The target, a thioredoxin from Comamonas: MNSDQAPVGVVCLCAAWCGVCRQYAPEFEALKARFPQVRFDWVDVEDEEEVVGDVDVETFPTLLIGQGSKALFLGPLLPQIKVLERLLTSLLAGESGGTAVSEEADALWQRVCKKWQ

The starting antibody Fv: VH: DVQLQESGPSLVKPSQTLSLTCSVTGDLIEYYIWSWIRKFPGNRLEYMGYVDMLGDTSYNPSLKSRISITRDTSKNQYYLDLNSVTTEDTATYYCANIFRGYWGQGTLVTVSA VL: DIVLTQSPATLSVTPGNSVSLSCRASQSIKNNLHWYQQKSHESPRLLIKYASRRESGIPSRFRGRGRGTRFRLSINSVETEDFGMYFCQQKGRGLFTFGGGTKLEIK

Co-folded model of the target and the binder:
Amino acid sequence: MNSDQAPVGVVCLCAAWCGVCRQYAPEFEALKARFPQVRFDWVDVEDEEEVVGDVDVETFPTLLIGQGSKALFLGPLLPQIKVLERLLTSLLAGESGGTAVSEEADALWQRVCKKWQ
Amino acid sequence: DVQLQESGPSLVKPSQTLSLTCSVTGDLIEYYIWSWIRKFPGNRLEYMGYVDMLGDTSYNPSLKSRISITRDTSKNQYYLDLNSVTTEDTATYYCANIFRGYWGQGTLVTVSA
Amino acid sequence: DIVLTQSPATLSVTPGNSVSLSCRASQSIKNNLHWYQQKSHESPRLLIKYASRRESGIPSRFRGRGRGTRFRLSINSVETEDFGMYFCQQKGRGLFTFGGGTKLEIK
């Protein structure tokens, strides 16, 4: 029995001045309703610099997905919400996100988890 | 490796449209914000505008009536059109991803009769 | 419009000495201030982003600091390769502007 797995979390790293982010936000919120076991959070990279730290957020949207103490994915996605939905579904099934995860991503994930406490 | 390369005419006559192409290799342009910047003969840099991940644009207000930035994701290129140029538009033009610090080599465009 | 004012316009220095370059914003831009170097006939090179974070490959003699409206770029023990133009640039709230530049030249 594995019912005690840590929940998966999804964080969108964006900026309020960016039109892509403003259009993405309602779709991100709607996606949240379809994954009630997953925690969703929105981080404005200009307002939450302590969370973002030294991580380069070079484009929007940039997604961070993690579970427990580990990041599962950090990277840019195309701004269509179905791209995130497919990635999240794959990661929940235990598959790779196709991109190697770095120590930087783990550290960012841990700062996000601290924020949530 | 991400590389950007400007191409287009080096001489444009007053009142014509200056048109430049930026060819990008090493990244897909639909993931990032892509900019045009120019440097005037006196070494002043001016940010001209950008095209974003949805193809939407934002322009320097001083240029807004004359500037158009577009892209073609199938060619991995984006473009600058600057209408109704004058000799004061003589500058070195750069394409860039300023968030990642990648710049083209620059292309000098002279506006002269 | 956010105006970035750089001073001095020209700074003459003997290699080995240290310098500090100033950039002042007309209103707060938090830490969204970035420093570029441009040598003759080269493209601008990003040195420092978000006021204090060196880009990969930038020597530790370059150090940025500041927040809000006042920012400085320090170069400890200037080397001959450091001469050229230095620009500050801001991206705060999507308002992208450059300062007027400081020319660093040999004394």
């Amino acid at each position: 029995m594995n019912s005690d797995q840590a929940p998966v979390g999804v964080v969108c790293l964006c900026a309020a001045w960016c039109g892509v982010c403003r259009q993405y936000a309602p779709e991100f919120e709607a996606l949240k309703a379809r994954f009630p076991q997953v925690r969703f959070d929105w981080v404005d990279v200009e307002d939450e610099e302590e969370v973002v730290g030294d991580v380069d957020v070079e484009t929007f949207p940039t997604l961070l997905i993690g579970q427990g103490s580990k990041a599962l994915f950090l990277g840019p996605l195309l701004p269509q919400i179905k791209v995130l939905e497919r990635l999240l579904t794959s990661l929940l099934a235990g598959e790779s996100g196709g991109t190697a995860v770095s120590e930087e991503a783990d550290a960012l994930w841990q700062r996000v988890c601290k924020k949530w406490q | 490796d991400v590389q950007l390369q400007e191409s287009g005419p080096s001489l444009v006559k007053p009142s014509q449209t200056l048109s430049l192409t930026c060819s990008v290799t090493g990244d897909l342009i639909e993931y990032y914000i892509w900019s045009w910047i120019r440097k005037f003969p006196g070494n002043r840099l001016e940010y001209m505008g950008y095209v974003d991940m949805l193809g939407d644009t934002s322009y320097n207000p001083s240029l807004k009536s004359r500037i158009s930035i577009t892209r073609d994701t199938s060619k991995n290129q984006y473009y600058l059109d600057l209408n109704s140029v004058t000799t004061e538009d003589t500058a070195t033009y750069y394409c860039a991803n300023i968030f990642r610090g990648y710049w083209g080599q620059g292309t000098l465009v002279t506006v002269s009769a | 419009d956010i105006v970035l004012t750089q001073s001095p316009a020209t700074l003459s220095v003997t290699p080995g000495n240290s310098v500090s370059l100033s950039c002042r914003a007309s209103q707060s831009i938090k830490n969204n201030l970035h420093w570029y170097q441009q040598k003759s006939h080269e493209s601008p090179r990003l040195l420092i982003k978000y006021a204090s974070r060196r880009e990969s490959g930038i020597p530790s003699r370059f150090r940025g600091r500041g927040r809000g409206t006042r920012f400085r770029l320090s170069i400890n023990s200037v080397e001959t390769e450091d001469f050229g133009m230095y620009f500050c640039q801001q991206k705060g709230r999507g308002l992208f502007t450059f300062g007027g530049g400081t020319k660093l030249e040999i004394k």

The site combines a largely nonpolar surface (Trp17, Cys18, Val20, Phe60 and Pro76 to Pro79) with an acidic stretch running from Glu46 to Glu58. Antibody residues are marked VH or VL and numbered sequentially along each chain; unmarked residues are the target's. All structures and binding outcomes here are computational estimates, and none has been measured.

VH Ile33 rests against Trp17. Imagine a mutant that differs from the starting design only by VH I33F. How would its affinity compare?

It is predicted to be higher, and the change is kept. VH Phe33 retains Trp17 and also reaches Cys18 and Phe60, although VL Phe96 loses touch with Trp17. The larger, flat ring probably fills this aromatic corner better.

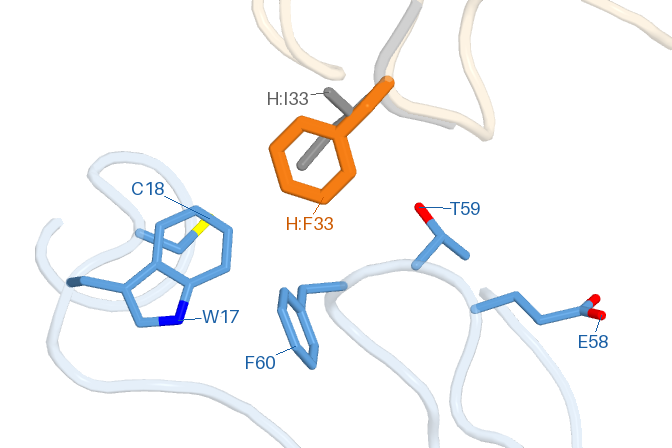
VH I33F beside Trp17, Cys18 and Phe60, with the old side chain gray, the new one orange and target residues blue. The close-ups each come from a single predicted structure, whose polar contacts are dashed; the text follows the consensus of the predictions, so the two can differ.

VH Asp56 forms a hydrogen bond with Gln23. Does VH D56L weaken binding?

No, it is predicted to strengthen it, and this becomes the best design so far. VH Leu56 lies against Gly19 and Gln23, while VH Asp52 gains a hydrogen bond to the Val20 backbone. Covering this helix with a nonpolar side chain seems worth more than the old polar link.

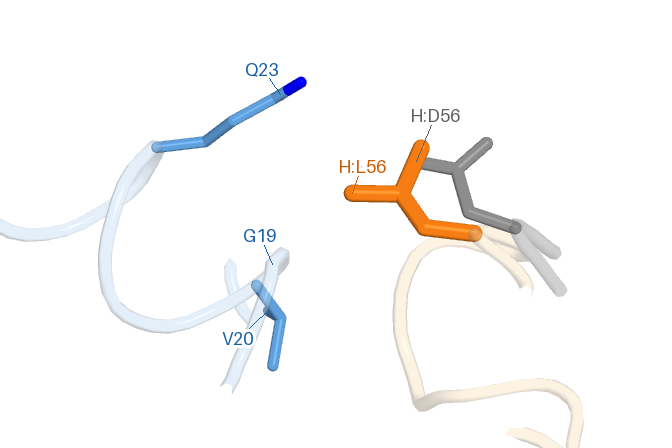
VH D56L with Gly19, Val20 and Gln23.

VH Tyr31 contacts Pro76 and Leu78 and makes a backbone hydrogen bond to Thr59; VH Leu54 touches Val20, Gln23 and Pro79. How does VH Y31V + VH L54Y stack up against the best design so far?

Far behind in predicted binding. VH Tyr54 keeps the same neighbors, whereas VH Val31 keeps only the hydrogen bond. The lost ring is a plausible cause, but the paired changes cannot be separated.

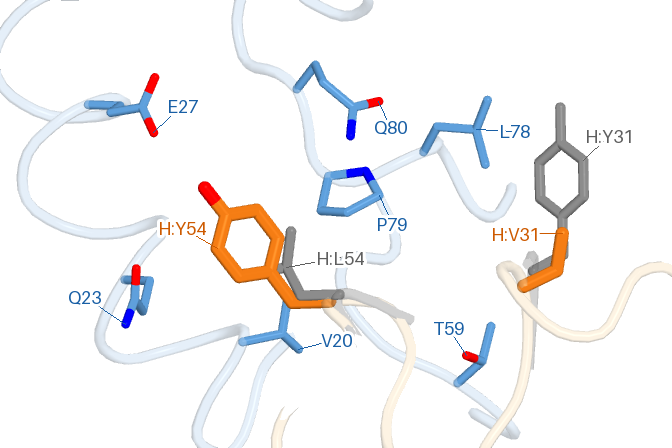
VH Y31V + VH L54Y with Val20, Gln23, Thr59, Leu78 and Pro79.

VH Phe33 now touches Trp17, Cys18, Val20 and Phe60, and VL Arg93 has a backbone hydrogen bond with Glu46. Is VH F33Y + VL R93G worth synthesizing for tighter binding?

No, it is expected to bind much worse. The mutant cannot be placed reliably on the target, so its contacts are unknown. A hydroxyl may fit poorly in the nonpolar corner, or glycine may loosen the VL loop and remove a helpful charge.

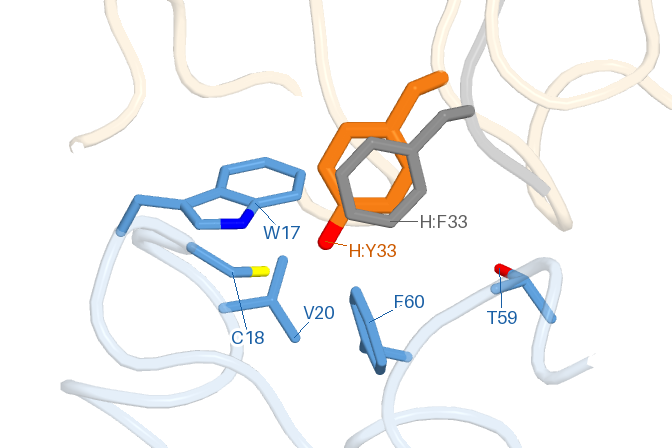
VH F33Y with Trp17, Cys18, Val20 and Phe60.

VH Phe99 leans on Trp17 and Glu58. Does VH F99I make the association less stable?

Yes, the modelled association is far less stable. VH Ile99 still meets Glu58 but misses Trp17, suggesting that it takes the ring's reach to engage the tryptophan.

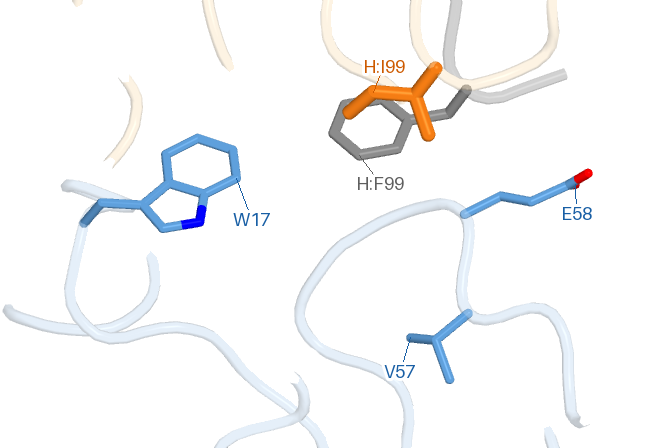
VH F99I with Trp17, Val57 and Glu58.

VH Met53 contacts Thr59, Phe60, Pro61 and Pro79, while VL Asn32 only grazes Glu46. Is VH M53P + VL N32Y expected to enhance or reduce affinity?

It is expected to enhance it greatly, and both changes carry forward. VH Pro53 touches only Pro79. VL Tyr32 settles against Glu46 and hydrogen bonds to Glu49, which also gains a salt bridge from VL Lys30. Proline may stiffen its loop and tyrosine may anchor the acidic stretch, but neither can take the credit alone.

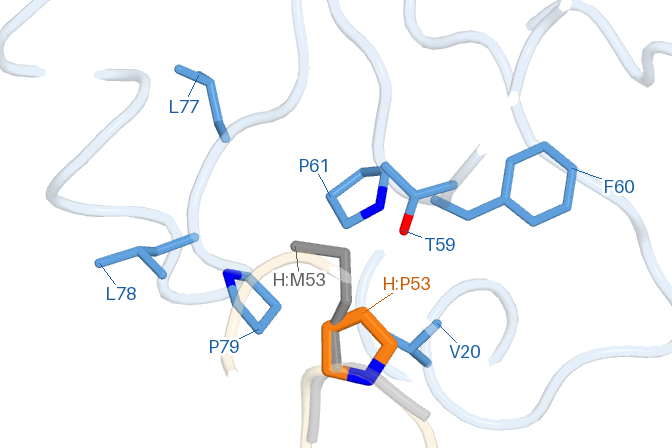
VH M53P with Thr59, Phe60, Pro61 and Pro79.

VH Tyr31 lies along Pro76, Leu77 and Leu78, its backbone bonded to Thr59. Imagine the best design so far with only VH Y31G. How would affinity compare?

It is predicted to be much lower, and no dependable binding pose emerges. Glycine leaves nothing to cover this nonpolar strip and frees the backbone, both of which probably hurt.

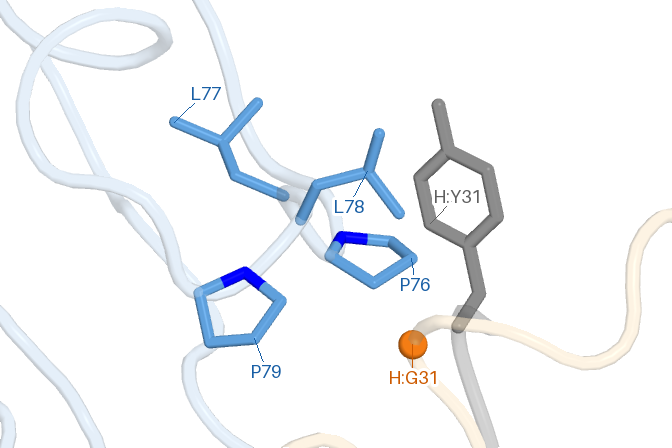
VH Y31G with Pro76, Leu77, Leu78 and Pro79.

VH Tyr31 covers that same strip, and VL Phe96 is back against Trp17. Does VH Y31E + VL F96N weaken binding?

Yes, severely, according to the prediction, and the pose is again uncertain. Both changes put polar groups where rings met nonpolar surface. The result fits a need for the ring at VH 31 but cannot establish the role of VL Phe96.

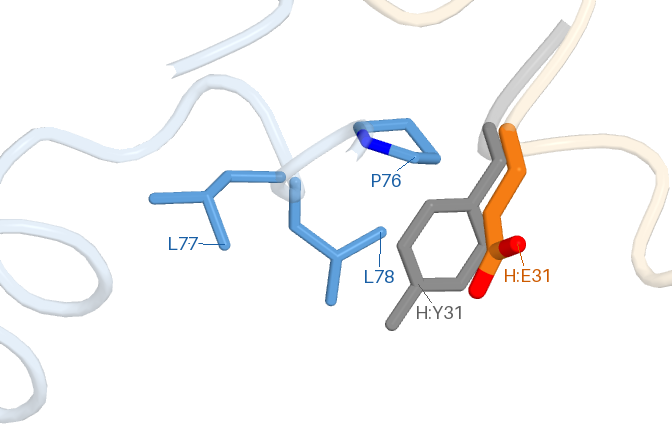
VH Y31E, laid onto the earlier design's pose, with Pro76, Leu77 and Leu78.

VH Glu30 rests on Leu78. How does VH E30D stack up against the best design so far?

Roughly level in predicted binding, so it is not adopted. The shorter VH Asp30 hardly reaches Leu78, which suggests this contact contributes little.

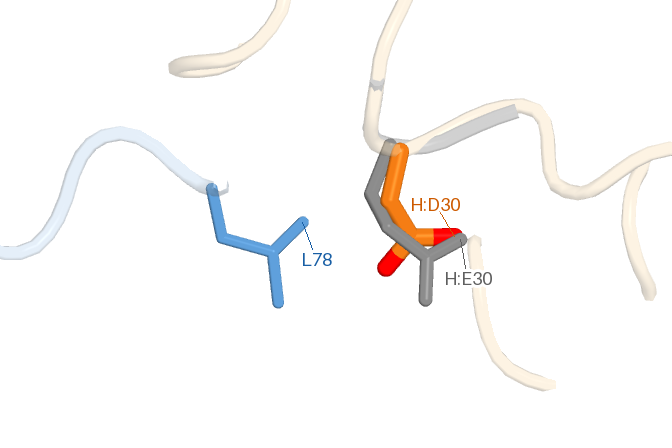
VH E30D beside Leu78.

VH Glu30 still touches Leu78, and VL Gly92 just brushes Glu46. Is VH E30L + VL G92R worth synthesizing for tighter binding?

Probably not: predicted binding is about unchanged, and neither change is kept. VH Leu30 contacts Leu78, while VL Arg92 only skims Glu46 and forms no salt bridge. Both positions seem tolerant, though opposing effects could cancel.

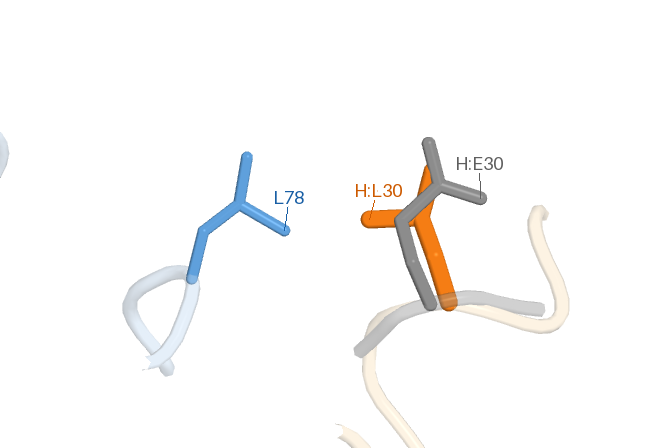
VH E30L beside Leu78.

VH Leu56 sits against Gly19 and Gln23. Does VH L56N make the association less stable?

Yes, it is computed to be much less stable. VH Asn56 hydrogen bonds to Gln23, as the original aspartate did, and loses Gly19. Since the charged and neutral polar residues both trail leucine, nonpolar packing is the likely advantage.

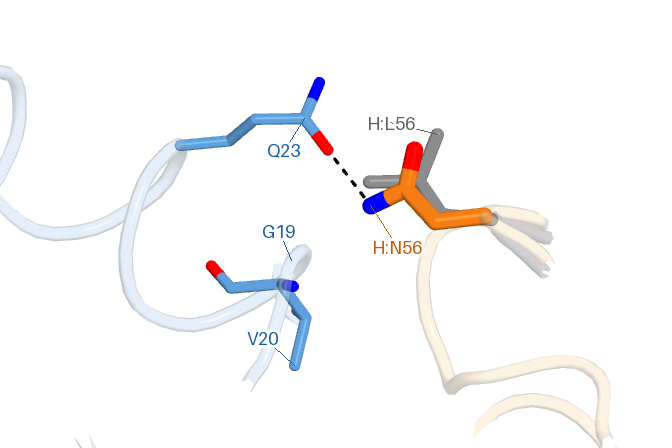
VH L56N with Gly19, Val20 and Gln23.

VH Phe33 now contacts Trp17, Cys18, Thr59 and Phe60. Is VH F33V expected to enhance or reduce affinity?

It is expected to reduce it sharply. VH Val33 retains only a glancing touch on Thr59. Like the original isoleucine, it is apparently too small to span this corner.

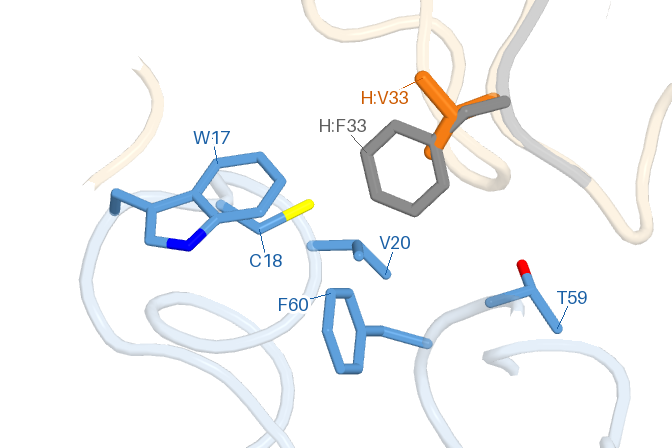
VH F33V with Trp17, Cys18, Thr59 and Phe60.

VH Tyr32 lies against Thr59. Imagine a mutant that differs from the best design so far only by VH Y32I. How would its affinity compare?

The prediction is far lower, with no trustworthy pose. The modest Thr59 contact does not explain so large a drop; perhaps the ring also supports the loop carrying VH Tyr31 and VH Phe33.

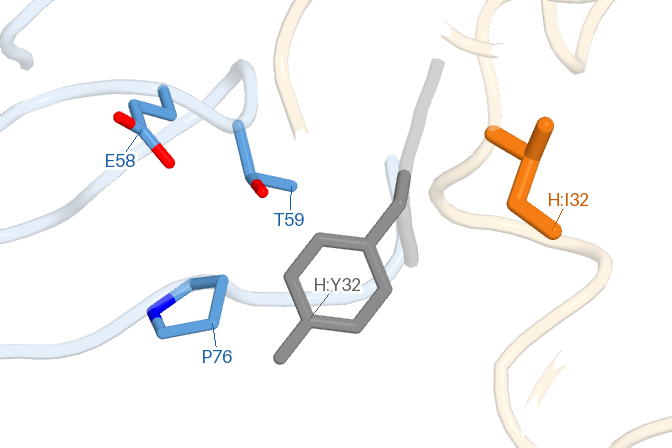
VH Y32I with Glu58, Thr59 and Pro76.

VH Arg100 packs against Glu58 and forms a salt bridge with it. Does VH R100M weaken binding?

Yes, predicted binding is weaker. VH Met100 preserves the packing but has no charge, so the missing salt bridge is the likely cost.

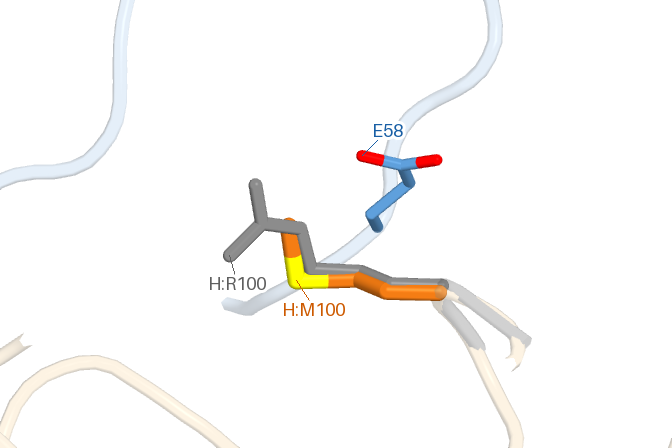
VH R100M beside Glu58.

VH Pro53 touches Pro79, while VL Tyr32 contacts Glu46 and hydrogen bonds to Glu49. How does VH P53W + VL Y32N stack up against the best design so far?

It is predicted to fall far behind, and its placement is unresolved. Tryptophan may crowd the space beside Pro79, and restoring asparagine presumably gives up the Glu49 bond. Either or both could be responsible.

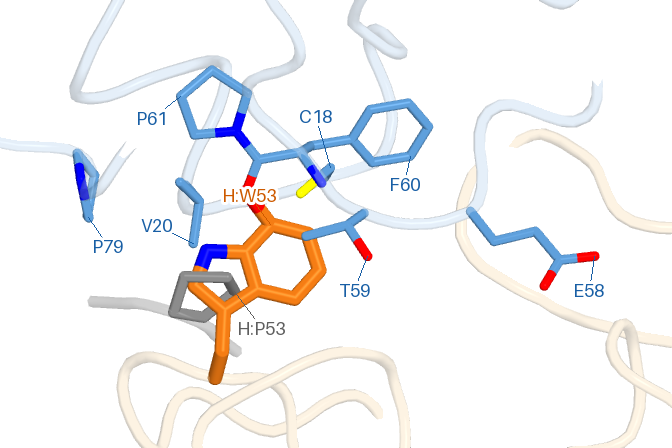
VH P53W with Val20, Thr59, Phe60 and Pro79.

VH Tyr32 still has Thr59 as its partner. Is VH Y32T worth synthesizing for tighter binding?

No, it is expected to bind far worse. VH Thr32 still touches Thr59, so the contacts offer no explanation. Isoleucine and threonine both lack the ring and branch close to the backbone, either of which might disturb the loop.

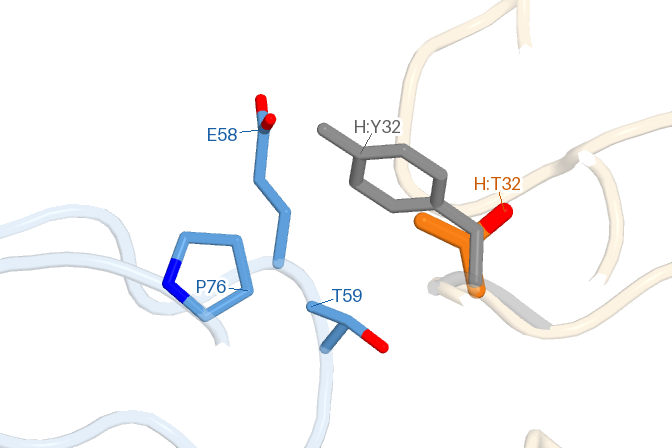
VH Y32T with Glu58, Thr59 and Pro76.

The best design overall carries VH I33F + VH M53P + VH D56L + VL N32Y. It is predicted to bind far better than the starting design, with a confidently modelled interface.

Its sequence: VH: DVQLQESGPSLVKPSQTLSLTCSVTGDLIEYYFWSWIRKFPGNRLEYMGYVDPLGLTSYNPSLKSRISITRDTSKNQYYLDLNSVTTEDTATYYCANIFRGYWGQGTLVTVSA VL: DIVLTQSPATLSVTPGNSVSLSCRASQSIKNYLHWYQQKSHESPRLLIKYASRRESGIPSRFRGRGRGTRFRLSINSVETEDFGMYFCQQKGRGLFTFGGGTKLEIK

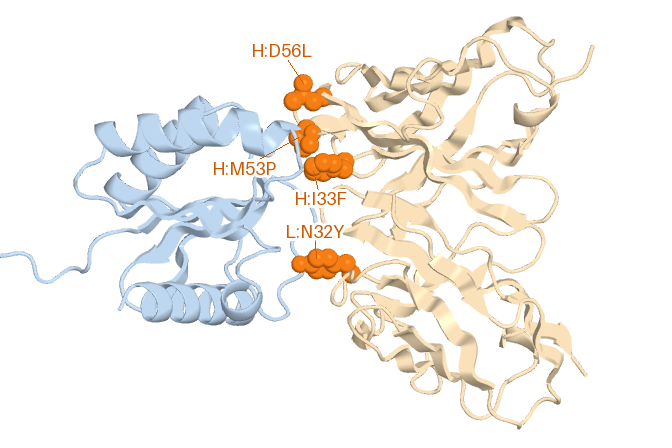
The whole final complex, with the target pale blue, the antibody pale orange and the side chains that differ from the start as orange spheres.

For this target, the predictions favor aromatic rings over the nonpolar surface: phenylalanine at VH 33 against Trp17, Cys18 and Phe60, phenylalanine at VH 99 against Trp17, tyrosine at VH 31 along Pro76 to Leu78, and tyrosine at VH 32 beside Thr59. They favor leucine at VH 56 over Gly19 and Gln23, and proline at VH 53 together with tyrosine at VL 32, though only as a pair.

Along the acidic stretch, they favor a positive charge at VH 100 for Glu58. VL Lys30, VL Lys49, VL Arg53 and VL Arg67 also form modelled salt bridges there, but their contributions are untested. VH 30 and VL 92 appear to offer little gain. The changes they argue against are replacing the VH rings with smaller side chains, removing the charge at VH 100, and trading the nonpolar packing at VH 56 for a hydrogen bond.